User: The target is a C-type cytochrome.

Target sequence: MRNHRVTTWLGLLVASQLFLTGCPSTPPSDGTNTPAAPATTAPAETPPAEGAKELPEAEVRAADMDKAKEDFAAAEGTAGAEEVAALTEIPAGSAETVAKGKELFKTNCTTCHGDDAAGDGPAGASLDPPPRNLTAPSEYKYGHLELAIYRTVKYGSEGTGMVGWDGRMSEDEMWAVVHYVRGIQKEG

Starting minibinder: QNPMVLKSEYLLEQGLPQEAFYTLNEFVNLLYTSEDFRKEYGVEPDEETKAITADLFKRILKKLRQQ

Folding the sequences together gives this model.
């Protein structure tokens, strides 16, 4: 009577990897370098238009270093501010880096910021203060341009639930998120 | 209790609140985004699960602010 634990359930499943025996797929490689072109049709091309909670599309925006540094003055005195203020360039954004940032945001950030990046994620009720609406530049307290976003992603925001991601995300990954967040802001 | 929630609690008890945060964050993300995850582990984003994760997030963040 002792097998009603979920842990037993997990530990025992490893032994059931029998795919190797069931289908050797010895069909002689009949020139089917055809990897099952499943992407030829619209499997994921039917994005639900029924008002699903999908992350905003982001514009690819060219960074202006002078404006980003001016904006960054609001972050003076925060963790990592001197390091970030000393940067001499911002990695260029592109459609590719924005798309990478969107995927990283979906995996790591929507729990708190929500599927619309508005600060209404499922964990948001646990946070005090609540997560920021990332689409609204006027709601940013420490600047809203690339240097300010980068500092907050890397080091977090003191006194809030926004943890730093340095060491968990690479520099390239953090910059990809920066470009996504910058790209979803409504220009005002 | 889901193994990721238990892992998050264990990490918090071991004085690793940032790792506890990442673990719980991943659980909540999967809870809301992966039907396969929900089915495999028998979890739903119901009120009990939301309350458990909200309480654990609060405890984790309290420890992070103390560091």
């Amino acid at each position: 009577m002792r097998n009603h634990r979920v842990t037993t359930w997990l530990g025992l499943l490893v032994a059931s990897q029998l795919f190797l025996t069931g289908c050797p797929s010895t069909p002689p490689s009949d020139g089917t370098n055809t990897p099952a072109a499943p992407a030829t049709t619209a499997p994921a091309e039917t994005p639900p238009a029924e008002g699903a909670k999908e992350l905003p599309e982001a514009e690819v925006r060219a960074a202006d270093m002078d404006k980003a540094k001016e904006d960054f003055a609001a972050a003076e005195g925060t963790a990592g501010a001197e390091e970030v203020a000393a940067l001499t360039e911002i990695p260029a954004g592109s459609a590719e880096t924005v798309a990478k940032g969107k995927e990283l945001f979906k995996t790591n950030c929507t729990t708190c910021h929500g599927d619309d990046a508005a600060g209404d994620g499922p964990a948001g009720a646990s946070l005090d203060p609540p997560p920021r609406n990332l689409t609204a530049p006027s709601e940013y307290k420490y600047g809203h341009l690339e240097l300010a976003i980068y500092r907050t992603v890397k080091y977090g925001s003191e006194g809030t639930g926004m943890v730093g991601w340095d060491g968990r995300m690479s520099e390239d990954e953090m910059w990809a998120v920066v470009h996504y967040v910058r790209g979803i802001q409504k220009e005002g | 209790q889901n193994p990721m929630v238990l892992k998050s609690e264990y990490l918090l008890e071991q004085g690793l609140p940032q790792e506890a945060f990442y673990t719980l964050n991943e659980f909540v993300n999967l809870l809301y985004t992966s039907e396969d995850f929900r089915k495999e582990y028998g979890v739903e984003p119901d009120e009990e699960t939301k309350a458990i994760t909200a309480d654990l997030f609060k405890r984790i963040l309290k420890k992070l602010r103390q560091q």

All structures and effects on binding discussed here come from computation, not measurement.

The first round changes binder Leu61 to Gln and Arg65 to Asn. What happens?

Advisor: Both sit on helix 4, where Leu61 rests on target Gly161 and Arg65 grazes target Asp128 and Thr160. Predicted binding is improved, and this design becomes the parent. In a shifted pose, Gln61 packs against target Thr160 and Gly161 and hydrogen-bonds to the Asp128 backbone, while Asn65 bonds to the target's Gly159 backbone. Amides probably suit these exposed loop backbones, though neither mutation is tested alone.

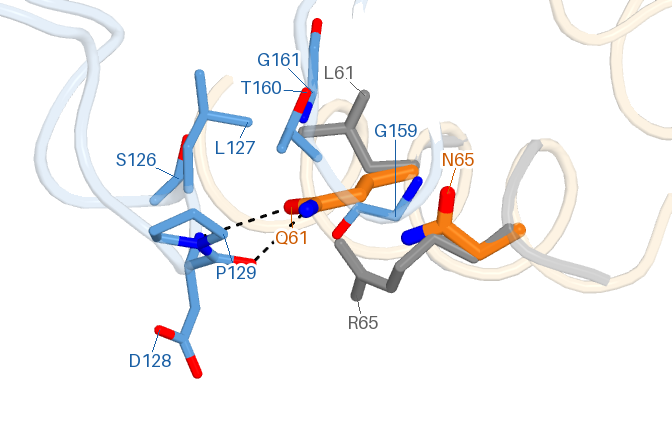
Leu61 to Gln and Arg65 to Asn near target Asp128 and Gly159 to Gly161, with old side chains gray, new ones orange and target residues blue. Each close-up shows one of several predicted models, with close polar atoms joined by dashes; a bond that most other predictions lack is treated as absent in the text.

User: What about Asn29 to Tyr with Glu40 to Lys?

Advisor: Asn29, on helix 2, bonds to the backbone of target Lys106 and touches Thr107; Glu40, on helix 3, has no lasting contact. Predicted binding is essentially unchanged, so the parent stays. Tyr29 lies against both target residues, perhaps replacing the hydrogen bond with comparable packing. Lys40 finds no partner.

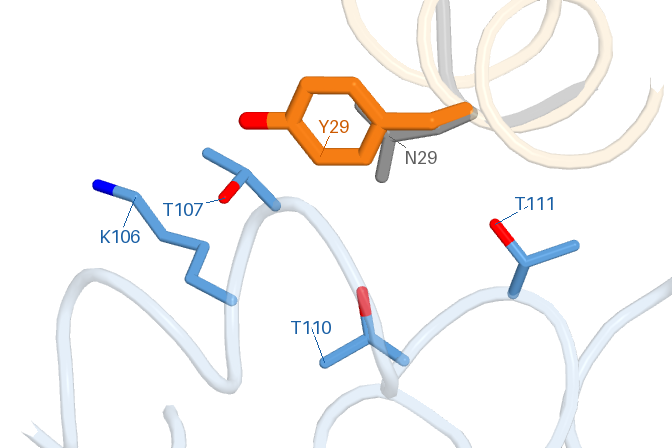
Asn29 to Tyr beside target Lys106 and Thr107.

User: And Gln18 to Lys, Leu24 to Ala and Asn29 to Tyr together?

Advisor: All lie on helix 2. Gln18 bonds to the target backbone at Gly164, Asn29 does so at Lys106, and Leu24 makes no stable contact. This design ranks better and is the new parent. Lys18 only brushes target Gly164 and Asp166, Tyr29 meets target Thr107, and Ala24 stays clear. The pose shifts, costing binder Asn25 its backbone bond to target Thr111. These contacts do not explain the gain.

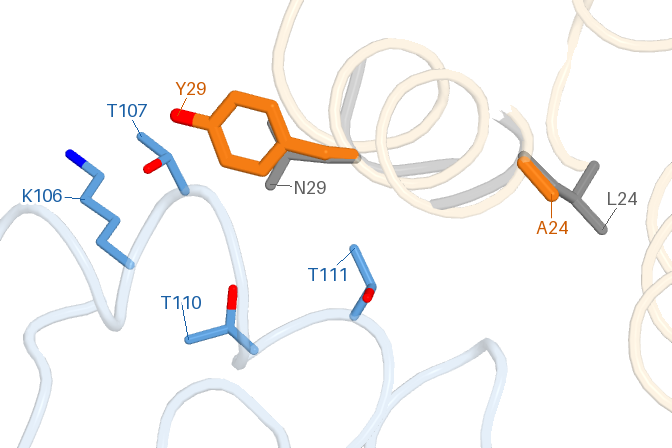
Asn29 to Tyr and Leu24 to Ala, shown with target Lys106, Thr107 and Thr111.

User: How does a round with Asp36 to Gly, Glu40 to Ile and Phe57 to Lys fare?

Advisor: Phe57, on helix 4, covers target Ala123. On helix 3, Asp36 has no regular partner and Glu40 skims target Leu12. Predicted binding is greatly reduced, and the parent is kept. No reliable pose emerges. A charge at a nonpolar contact could be responsible, as could glycine loosening a helix.

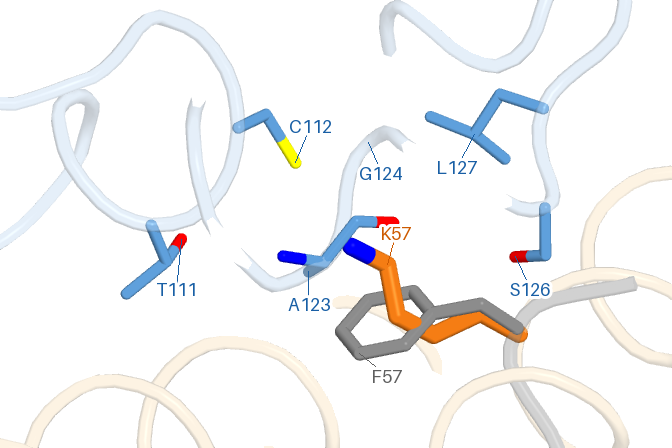
Phe57 to Lys near target Ala123 and Leu127.

User: What follows from Tyr22 to Glu, Asp36 to Asn and Asn65 to His?

Advisor: Tyr22, on helix 2, packs against target Trp165 and Arg168 and bonds to the Gly164 backbone. Asn65 bonds to the target backbone at Gly159 and Thr160, while Asp36 is free. The variant ranks far worse and is dropped. Its placement is too uncertain to assign contacts, but glutamate plausibly lacks the reach and aromatic surface of Tyr22. His65 may add to the cost.

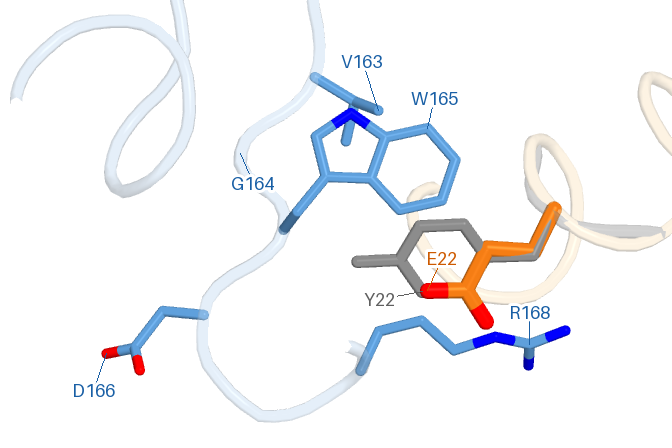
Tyr22 to Glu beside target Gly164, Trp165 and Arg168.

User: What about Pro3 to Lys, Glu26 to Arg and Thr53 to Gln?

Advisor: Pro3, on helix 1, touches target Trp9. Neither Glu26 on helix 2 nor Thr53 on helix 4 consistently reaches the target. The ranking is about the same, leaving the parent in place. Gln53 gains a bond to the backbone of target Pro122, while Lys3 and Arg26 have no settled contacts. The new bond may merely repay the cost of displacing water.

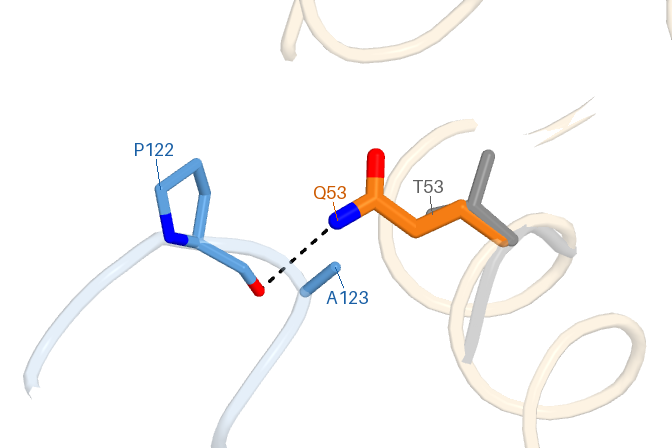
Thr53 to Gln beside target Pro122 and Ala123.

User: And Asn2 to His with Pro3 to Lys?

Advisor: Asn2 is unengaged in the opening loop, next to Pro3 and its contact with target Trp9. Predicted binding is unchanged, and neither mutation is kept. Neither new residue holds on to the target, suggesting that the Trp9 contact matters little.

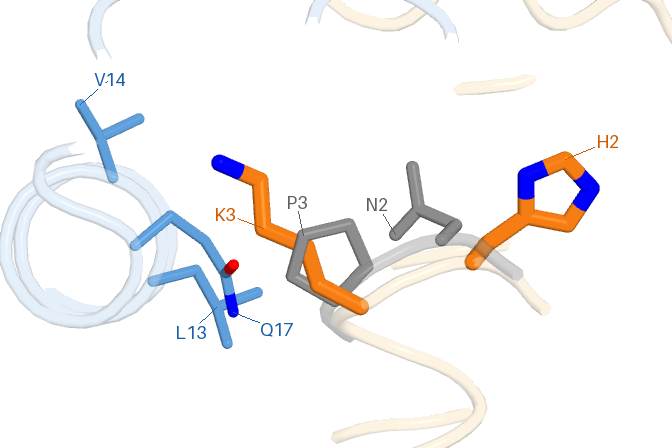
Pro3 to Lys and Asn2 to His, shown with target Leu13, Val14 and Gln17.

User: What do Tyr22 to Glu and Gln61 to Asn do?

Advisor: Tyr22 engages target Gly164, Trp165 and Arg168. Gln61 spans two target loops, touching Leu127, Thr160 and Gly161 and bonding to the Asp128 backbone. The pair is predicted to impair binding severely, so the parent stands. There is no trustworthy pose to inspect; losing the ring, shortening the amide side chain, or both could be the cause.

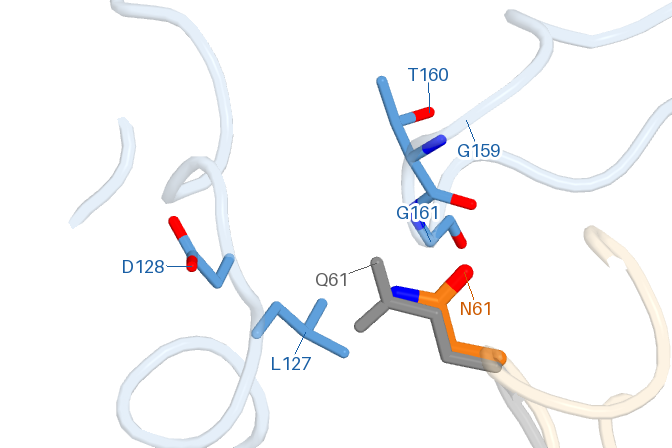
Gln61 to Asn near target Leu127, Asp128 and Gly161.

User: How about Phe21 to Gln, Asp36 to Ser and Phe57 to His?

Advisor: Phe21, on helix 2, leans on target Val163, and Phe57 on target Ala123; Asp36 lies outside the interface. This variant ranks far below the parent and is discarded. Its binding mode is unresolved, but making both phenylalanines more polar probably weakens hydrophobic packing.

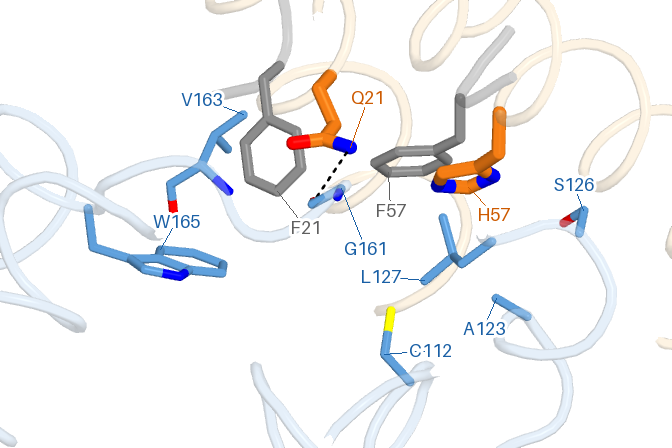
Phe21 to Gln and Phe57 to His near target Val163 and Ala123.

User: What happens with Glu40 to Lys and Thr53 to Tyr?

Advisor: Glu40 only grazes target Leu12, and Thr53 has no lasting contact. Predicted binding is improved, and both mutations pass into the parent. Lys40 is unengaged, while Tyr53 packs against target Pro122 and bonds to its backbone. Since Gln53 offers such a bond without an overall gain, ring-on-proline packing is the likely benefit, although Tyr53 is not tested alone.

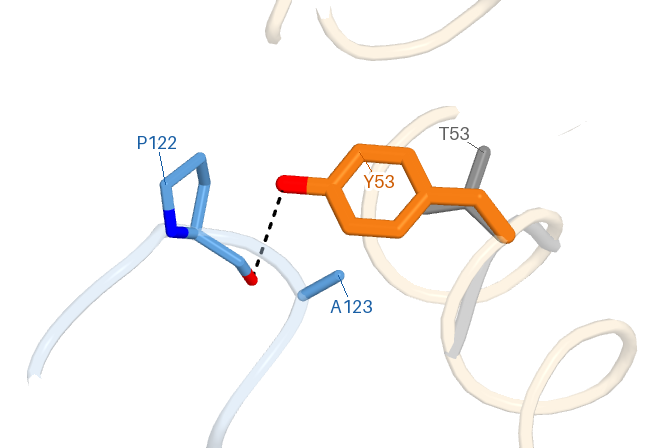
Thr53 to Tyr beside target Pro122 and Ala123.

User: What about Phe21 to Leu, Leu64 to Ala and Asn65 to Gln?

Advisor: Phe21 and helix 4's Leu64 both press on target Val163, and Asn65 bonds to target Gly159 and Thr160. The design ranks worse, so the parent remains. Leu21 still reaches Val163, but Ala64 does not, and Gln65 keeps only the Gly159 bond. Thinner packing and the missing bond may both contribute.

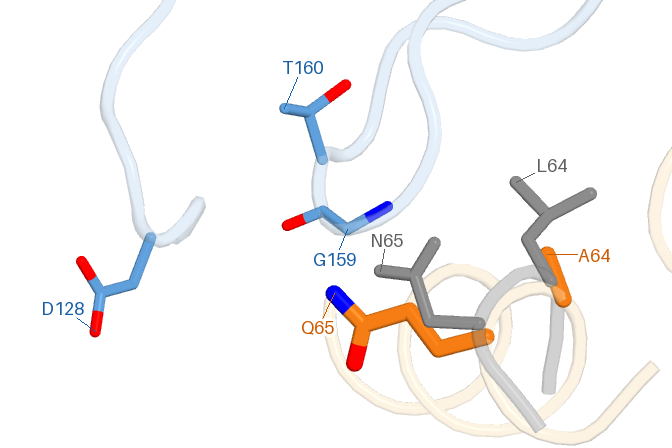
Asn65 to Gln and Leu64 to Ala, shown with target Asp128, Gly159 and Thr160.

User: And Glu26 to Thr with Asn65 to Met?

Advisor: Glu26 lightly touches target Arg168, while Asn65 bonds to the target's loop backbone. Predicted binding is reduced, and the pair is set aside. Thr26 loses that light contact; Met65 rests on target Gly159 without hydrogen bonding. Removing the amide seems the likelier cost.

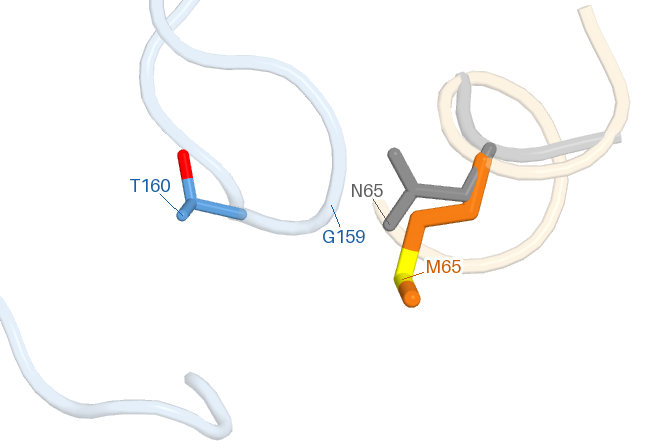
Asn65 to Met beside target Gly159 and Thr160.

User: How do Lys18 to Leu and Glu48 to Lys fare?

Advisor: Lys18 skims target Gly164 and Asp166, and Glu48, on helix 4, has no stable partner. The variant ranks about level with the parent, which is retained. Leu18 packs against target Val163 and Lys48 stays free, but the pose shifts and Asn65 loses its bond to target Gly159. Gain and loss may cancel.

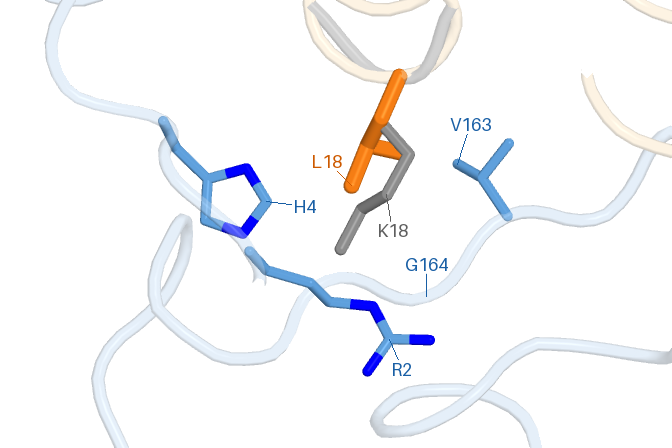
Lys18 to Leu near target Val163 and Gly164.

User: What comes of Tyr32 to Lys, Gln61 to Ser and Asn65 to Arg?

Advisor: Tyr32, on helix 2, lies against target Pro122, while Gln61 and Asn65 bond to the target backbone at Asp128, Gly159 and Thr160. Predicted binding is sharply reduced, and the parent stays. Ser61 hardly reaches the loops, and Arg65 bonds to the Asp128 backbone instead. Salt bridges form from binder Lys32 to target Asp115 and from binder Glu19 to target Arg168, but apparently cannot replace the close fit of the ring and amides.

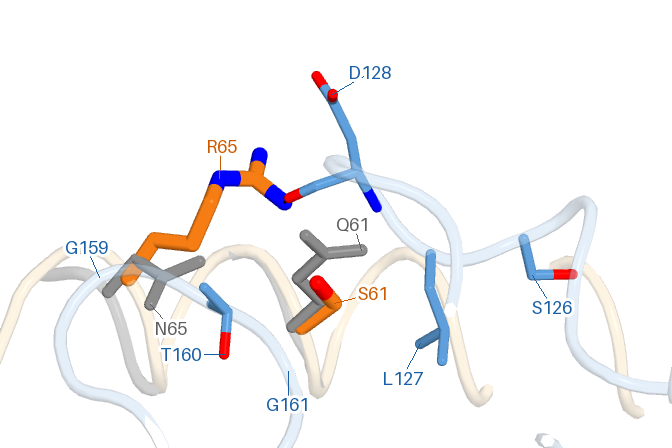
Gln61 to Ser and Asn65 to Arg near target Asp128, Gly159 and Thr160.

User: What about Tyr29 to Leu with Tyr32 to Lys?

Advisor: Tyr29 covers target Lys106 and Thr107, and Tyr32 covers target Pro122. The pair ranks far worse and is not carried forward. In a shifted pose, Leu29 touches target Thr107 and Thr111, and Lys32 meets target Pro122 and forms a salt bridge with Asp115. The backbone of binder Ala54 also bonds to target Ser126. Broad aromatic surfaces seem to be worth more here than the added polar contacts.

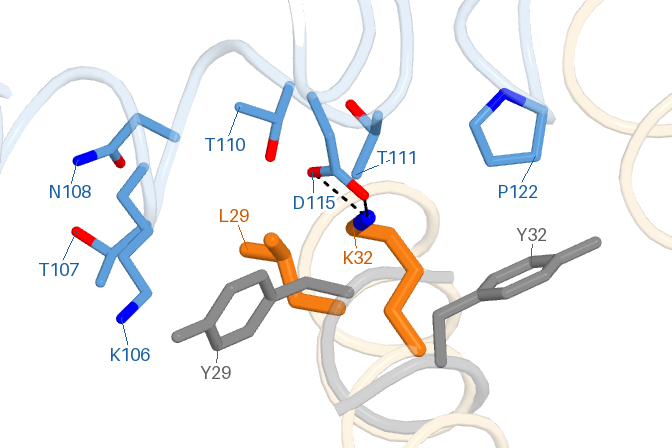
Tyr29 to Leu and Tyr32 to Lys near target Thr107, Asp115 and Pro122.

User: And Tyr53 to Phe with Gln61 to Asn?

Advisor: Tyr53 bonds to the target backbone at Pro122, and Gln61 at Asp128. These mutations are predicted to impair binding greatly, so the parent is kept. Phe53 retains the proline packing but has no hydroxyl for the bond. Asn61 touches target Leu127 and bonds to the Gly161 backbone, giving up Asp128 and Thr160. Precise reach to the backbone probably matters, though the two effects cannot be separated.

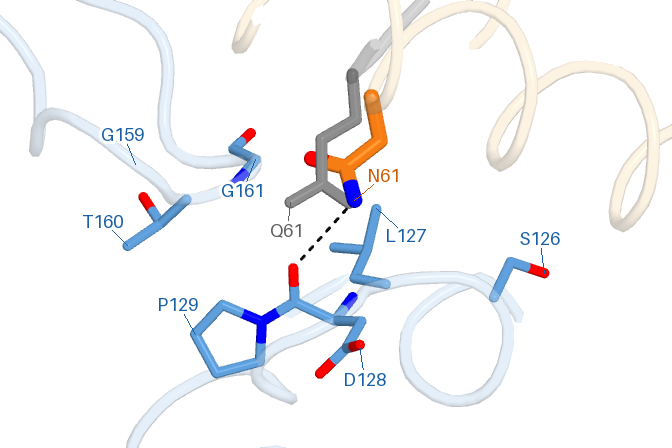
Gln61 to Asn, shown with target Leu127, Asp128, Thr160 and Gly161.

User: What do Tyr22 to Asp, Ala51 to Val and Gln61 to Met do?

Advisor: Tyr22 contacts target Gly164, Trp165 and Arg168, and Gln61 bridges the target loops around Asp128 and Gly161. Ala51, on helix 4, has no persistent contact. The design ranks far worse and is rejected. No dependable pose is found, but aspartate removes the ring and methionine cannot reproduce the amide's hydrogen bonding, so either may be responsible.

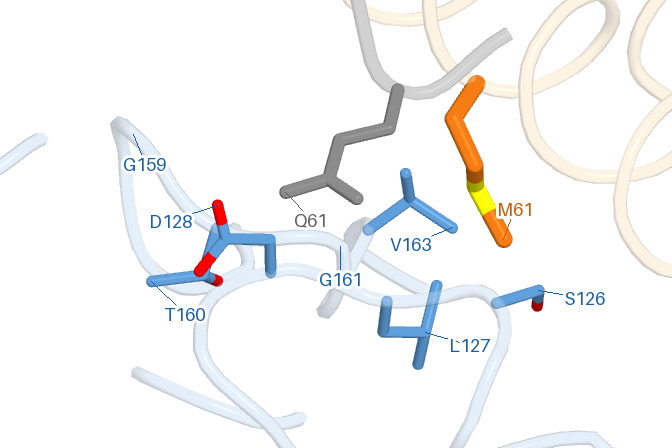
Gln61 to Met near target Leu127, Asp128 and Gly161.

User: Which design is best overall, and what does this target want from a binder?

Advisor: The parent from round ten is best, ranking far better than the start with a confidently predicted interface. It carries Gln18 to Lys, Leu24 to Ala, Asn29 to Tyr, Glu40 to Lys, Thr53 to Tyr, Leu61 to Gln and Arg65 to Asn.

Final sequence: QNPMVLKSEYLLEQGLPKEAFYTANEFVYLLYTSEDFRKKYGVEPDEETKAIYADLFKRIQKKLNQQ

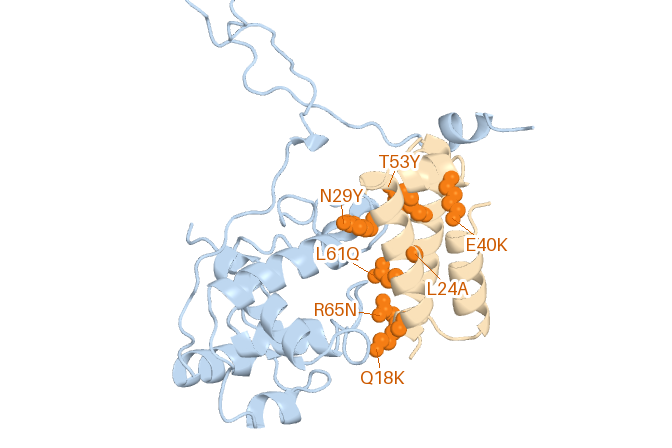
The final complex, with the target pale blue, the binder pale orange and side chains that differ from the start as orange spheres.

The predictions favor aromatic packing and hydrogen bonds to the target's backbone, supplied by helices 2 and 4. On helix 2, that means Tyr22 against target Gly164, Trp165 and Arg168, Tyr29 over target Lys106 and Thr107, and Tyr32 on target Pro122, though asparagine does about as well at 29. Binder Asn25 bonds to target Asn108 and Thr111, and binder Val28 packs alongside, but neither is varied.

On helix 4, they favor tyrosine at 53, offering target Pro122 both ring and hydroxyl, and amides of matched length: glutamine at 61 and asparagine at 65. Hydrophobic side chains complete the interface, with Phe57 on target Ala123 and both Phe21 and Leu64 on target Val163.

They disfavor acids at 22, polar replacements at 21 and 57, lysine at 32 despite its salt bridge, and swapping out the amides at 61 and 65. Positions 2, 3 and 48 appear tolerant. Because every round combines mutations, these preferences for individual positions remain inferences.